The starting design is an antibody Fv, modelled against a nuclear transport factor 2 family protein from Actinokineospora.

Target sequence: MKWRSWREAGVVVALVGAAVARSSGAEAVPALSSTEVATWVSDHLRARADVGTGAEPGTAAARLPGSMTGGFAARTATALTVLDAADERYRAHPLAGHDAADLDITVERITVSGTSAHAVVAERTTLHFTAAGEQNPGVPEAEGYSLVHDFELVVVDGRWLLADSRPRLAPSGGPPPLTQADHRGGR

Starting design: VH: EVQLVESGGALVQPGRSLRLSCAASGFTISNKSMHWVRQAPGKGLEWVSGINRSGDSTGYADSVKGRFTISRDNAKNSLYLQVNSLRAEDTALYYCVKVGVRFYGEPSNKSDFEYWGQGTLVTVSS VL: DIVMTQFPLSLPVTPGEPASISCRSSQSLLNFNGRTYLDWYLQKPGQSPQLLIYLVSNRASGVPDRFSGSGSGTDFTLKISRVEAEDVGVYYCMQSHGRRTFGQGTRLEIK

Residues are numbered sequentially along each chain, and binder residues are labelled VH or VL. CDR-H3 lies along a target strand, where VH Arg102 and VH Tyr104 make backbone hydrogen bonds with Gly144. CDR-L1 reaches the helix bearing Tyr90, while CDR-H2 and CDR-L3 flank the loop from Gly133 to Glu141. All structures and effects described here come from computation, and none has been confirmed by experiment.

The first design changes VL Arg99 to Tyr, and predicted affinity is neither gained nor lost. Both side chains rest against target Pro137 from CDR-L3, which suggests that this contact does not need a positive charge. The starting design remains the parent sequence, the best so far and the basis for the next change.

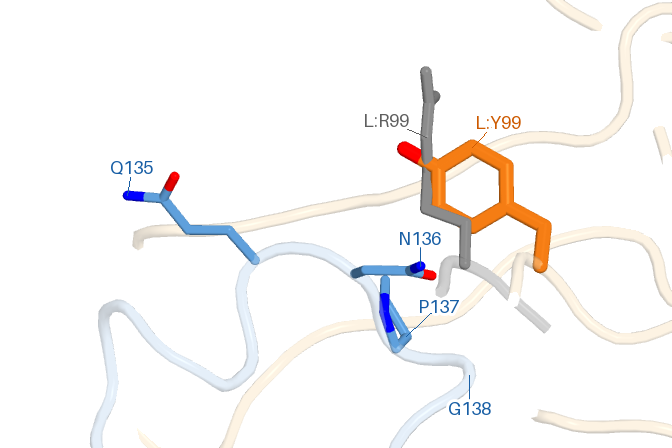
VL Arg99 to Tyr near target Pro137 and Gly138, with the old side chain gray, the new one orange and target residues blue. Each close-up shows one of several predicted models, with close polar atoms joined by dashes; the text goes by what most predictions agree on, which may be fewer bonds.

Changing VH Ser57 to Trp gives a design likely on par with the parent sequence. In CDR-H2, the serine hydrogen bonds to the backbone of target Gly133. The tryptophan bonds to the backbone of Gln135 instead and lies against Gln135 and Pro137. The extra surface brings no clear benefit, and the change is not kept.

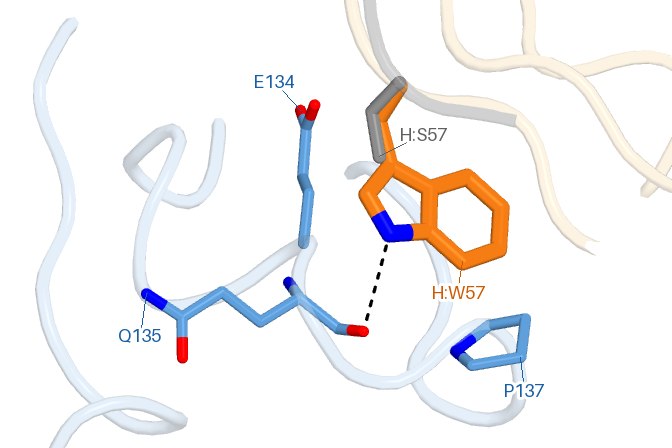
VH Ser57 to Trp beside target Glu134, Gln135 and Pro137, with the old binder laid onto the new pose.

One would expect the VH Arg53 to Met design to bind about as tightly as the parent sequence. This CDR-H2 arginine forms salt bridges with target Asp99 and Glu141 and a hydrogen bond with His128, whereas methionine finds no stable partner. Charged pairs often gain little over their interactions with water, which may explain the tolerance. Arginine stays.

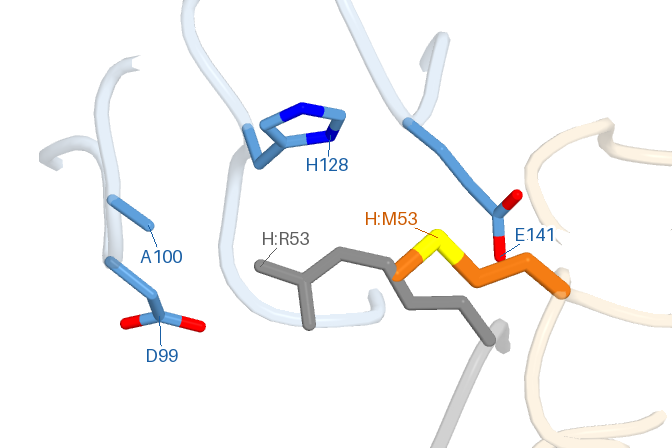
VH Arg53 to Met near target Asp99, His128 and Glu141.

The next design combines VH Ser57 to Gly, VH Asp112 to Trp and VL Tyr37 to Trp, and predicted affinity is gained. Glycine gives up the hydrogen bond to target Gly133 and only brushes the loop. In CDR-H3, VH Trp112 trades a salt bridge with Arg124 for contact with Thr126. In CDR-L1, VL Trp37 keeps the tyrosine's contact with Pro140 and also reaches Phe129, a pair of nonpolar rings well suited to a broad indole.

The binder also shifts, and VL Asn31 gains a hydrogen bond to the backbone of target Leu95. No single change can be credited, and all three enter the new parent sequence.

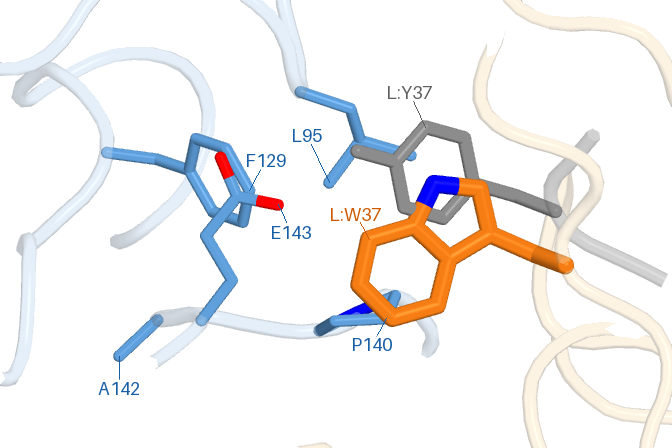
VL Tyr37 to Trp among target Leu95, Phe129, Pro140 and Glu143.

With VH Glu106 changed to Asp, the design is likely a better binder than the parent sequence. Either residue makes a backbone hydrogen bond from CDR-H3 to target Ser146, so the local contact does not explain the gain. Nearby, VH Trp112 adds a hydrogen bond to Thr126 and contacts with Arg124 and Gly144. The shorter side chain may let the loop settle more closely against the strands. Aspartate is carried forward.

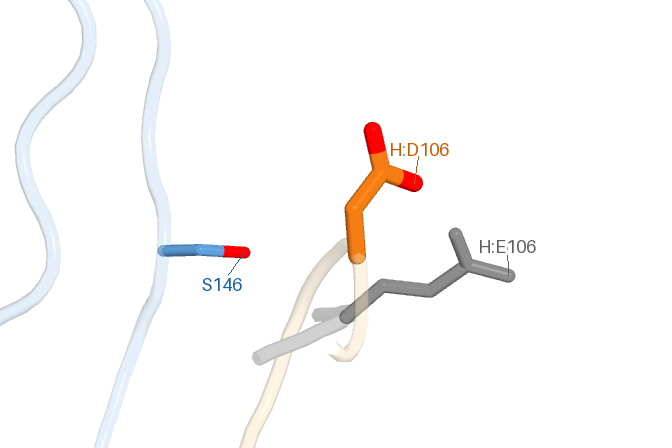
VH Glu106 to Asp beside target Ser146.

The VH Tyr104 to Phe design is expected to bind more tightly than the parent sequence. Removing the hydroxyl preserves the backbone hydrogen bonds to target Gly144 and Ser146, although the ring loses contact with Tyr145. The contacts offer no clear reason for the gain. One possibility is that the hydroxyl, which no longer bonds to Glu143 as it did at the start, costs more to remove from water than it returns. Phenylalanine joins the parent sequence.

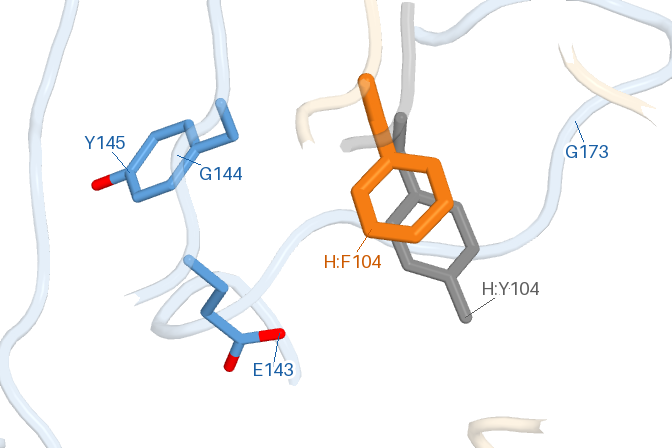
VH Tyr104 to Phe near target Glu143, Gly144 and Tyr145.

When VH Trp112 to Tyr, VH Phe113 to Ala and VL Gly98 to Val are combined, much predicted affinity is lost. Tyrosine keeps the hydrogen bond to target Thr126 but fails to cover Arg124, Thr125, Gly144 and Tyr145 as tryptophan does. Neither residue at VH 113 has a lasting target contact, though the phenylalanine may support the base of CDR-H3. VL Val98 only grazes Asn136, and the binder moves. Reduced coverage of the strands is a plausible cause, but the effects cannot be separated. None of the changes is kept.

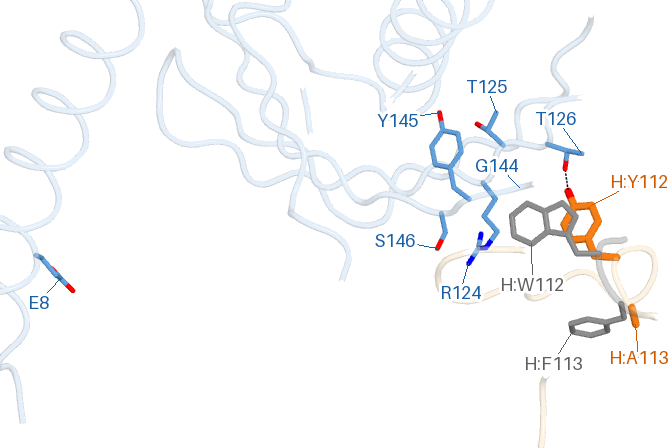
VH Trp112 to Tyr and VH Phe113 to Ala, shown with target Arg124, Thr126, Gly144 and Tyr145.

VL Arg35 to Tyr gives what is likely a far poorer binder than the parent sequence. The CDR-L1 arginine forms a salt bridge with target Glu143, and tyrosine lies against that glutamate without balancing its charge. VL Asn31 and VL Asn33 also lose their hydrogen bonds to the Leu95 backbone. Unlike the salt bridges of VH Arg53, this one appears to matter, perhaps because it holds its loop in place. Arginine is retained.

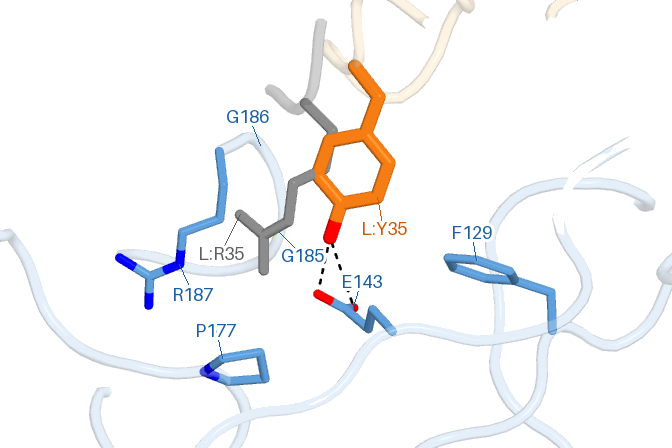
VL Arg35 to Tyr near target Phe129, Glu143 and Pro177.

A design with VH Gly57 to Gln, VL Trp37 to Tyr and VL Ser61 to His would be expected to bind more weakly than the parent sequence. Glutamine restores a hydrogen bond to the backbone of target Gly133, while VL 61 in CDR-L2 makes no consistent contact as either residue. Tyrosine keeps Pro140 but gives up Phe129, the binder shifts, and VL Asn31 leaves Leu95. This fits a useful role for VL Trp37 without isolating it. The parent sequence stands.

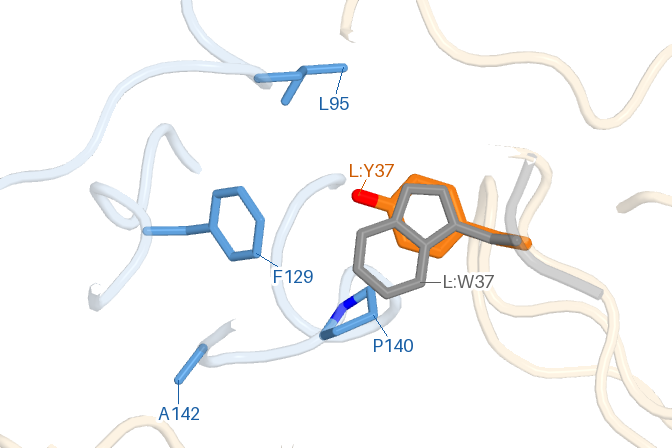
VL Trp37 to Tyr near target Leu95, Phe129 and Pro140.

On changing VH Val101 to Leu, predicted affinity is lost. The CDR-H3 valine sits against target Ala142 and Glu143, and leucine extends to Thr126 and Gly144 as well. More contact need not mean a better fit: the longer side chain may crowd the strand, and valine's β-branching may better favor an extended backbone. Valine stays.

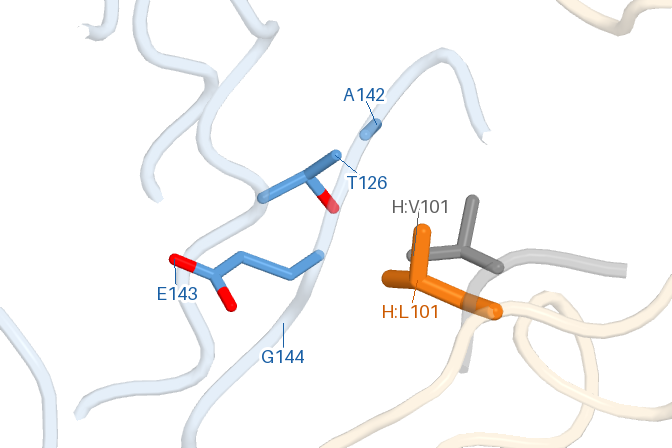
VH Val101 to Leu among target Thr126, Ala142, Glu143 and Gly144.

The VH Gly105 to Ala design is likely a much poorer binder than the parent sequence. Glycine scarcely meets target Ser146. Alanine presses against it, and neighboring VH Phe104 loses its backbone hydrogen bond to that serine. CDR-H3 probably needs either the space or the backbone flexibility that glycine provides, and the change is discarded.

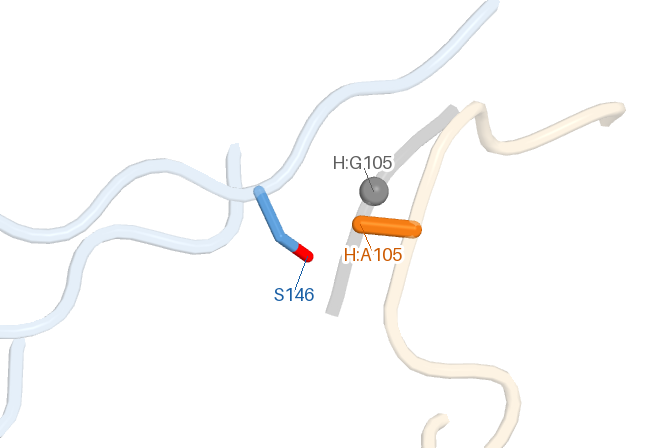
VH Gly105 to Ala beside target Ser146.

One would expect VH Val101 to Asn to weaken binding greatly relative to the parent sequence. Asparagine gains a hydrogen bond to target Thr126 and still touches Glu143, but loses Ala142. That bond may not repay the cost of burying a polar amide. Together with the leucine result, this suggests a site suited to a compact, nonpolar side chain, and valine again remains.

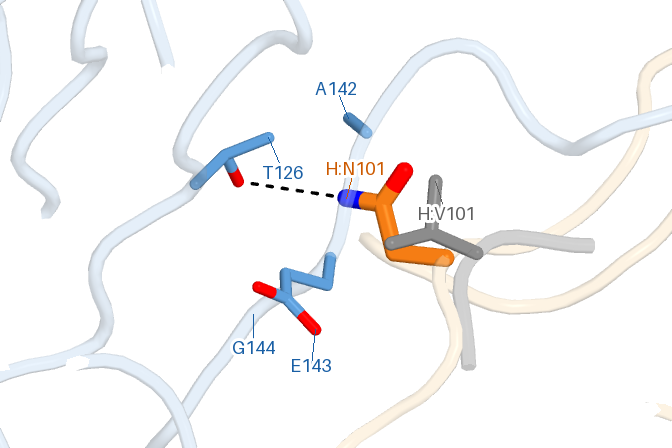
VH Val101 to Asn among target Thr126, Ala142, Glu143 and Gly144.

As a result of changing VL Arg100 to Ser, predicted affinity falls sharply. From CDR-L3, arginine lies along target Gly138 and Val139 and hydrogen bonds to the backbone from Pro137 to Val139. Serine makes only a glancing contact with Gly138, the binder shifts, and VH Trp112 loses Gly144 and Tyr145. A long side chain with several hydrogen bond donors suits an exposed backbone, and here it probably anchors the whole Fv. Arginine is kept.

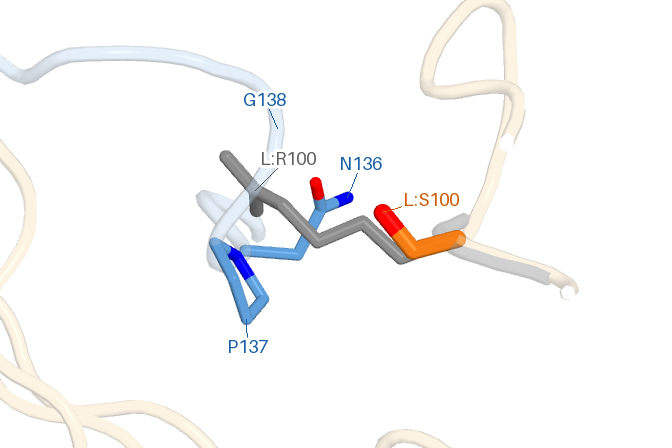
VL Arg100 to Ser near target Asn136, Pro137 and Gly138, with the old binder laid onto the new pose.

Combining VL Asn33 to Phe, VL Ser96 to Tyr and VL Arg99 to Tyr likely makes a far poorer binder than the parent sequence. Phenylalanine touches target Leu95 and Ala96, but loses Tyr90 and cannot replace the asparagine's hydrogen bond to the Leu95 backbone. VL Asn31 lets go of Leu95 too. In CDR-L3, VL Tyr96 meets Pro140 as serine does, and VL Tyr99 leans on Gly138, which arginine only skims. Since VL Tyr99 alone is tolerated in the starting design, the other two changes are the likelier causes, though neither is isolated. All three are dropped.

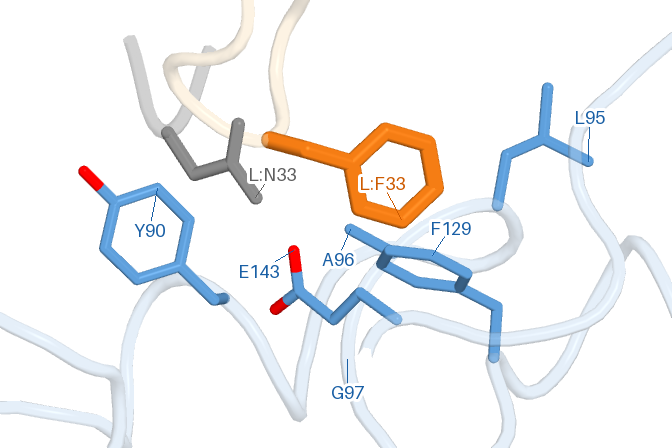
VL Asn33 to Phe near target Tyr90, Leu95 and Ala96.

The VH Asn109 to Ser design is expected to bind about as tightly as the parent sequence. Both residues touch target Arg124 from CDR-H3, so the amide seems dispensable. VL Asn33 also loses its bond to Leu95, without a clear penalty. The parent sequence is unchanged.

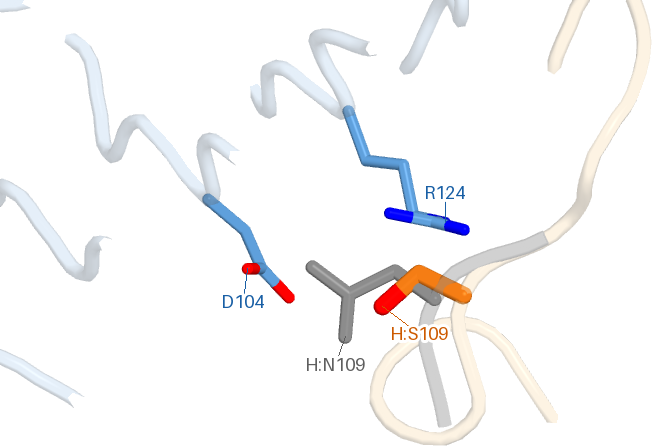
VH Asn109 to Ser near target Asp104 and Arg124.

The best design overall carries VH Ser57 to Gly, VH Tyr104 to Phe, VH Glu106 to Asp, VH Asp112 to Trp and VL Tyr37 to Trp. It is predicted to bind far better than the starting design, and its interface is modelled with confidence.

Final design: VH: EVQLVESGGALVQPGRSLRLSCAASGFTISNKSMHWVRQAPGKGLEWVSGINRSGDGTGYADSVKGRFTISRDNAKNSLYLQVNSLRAEDTALYYCVKVGVRFFGDPSNKSWFEYWGQGTLVTVSS VL: DIVMTQFPLSLPVTPGEPASISCRSSQSLLNFNGRTWLDWYLQKPGQSPQLLIYLVSNRASGVPDRFSGSGSGTDFTLKISRVEAEDVGVYYCMQSHGRRTFGQGTRLEIK

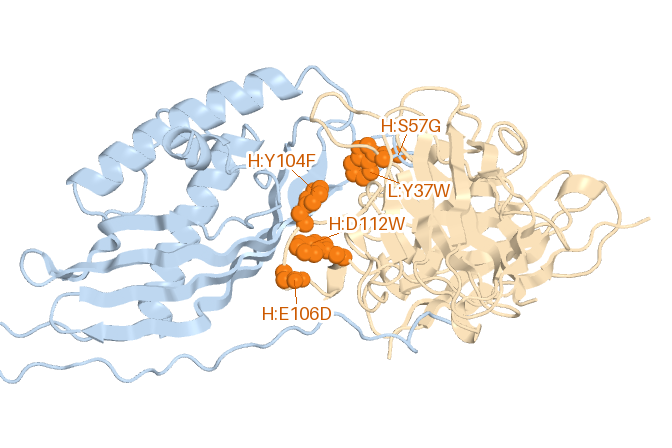
The final complex, with the target pale blue, the binder pale orange and side chains that differ from the start as orange spheres.

Against this target, the predictions favor a CDR-H3 that pairs its backbone with Gly144 and Ser146. That loop does best with compact, nonpolar valine at VH 101, phenylalanine at VH 104, glycine at VH 105 and aspartate at VH 106. Tryptophans at VH 112, over the strands around Thr126, and at VL 37, against Phe129 and Pro140, also appear favorable, although both are tested only alongside other changes.

On the polar side, the predictions favor VL Arg35 paired with target Glu143 and VL Arg100 gripping the backbone from Pro137 to Val139. The best design also holds the Leu95 backbone through VL Asn31 and VL Asn33. VH 53, VH 57, VH 109 and VL 99 each tolerate the single change tried. The changes to avoid are a longer or polar side chain at VH 101, even a methyl group at VH 105, and loss of either anchoring arginine.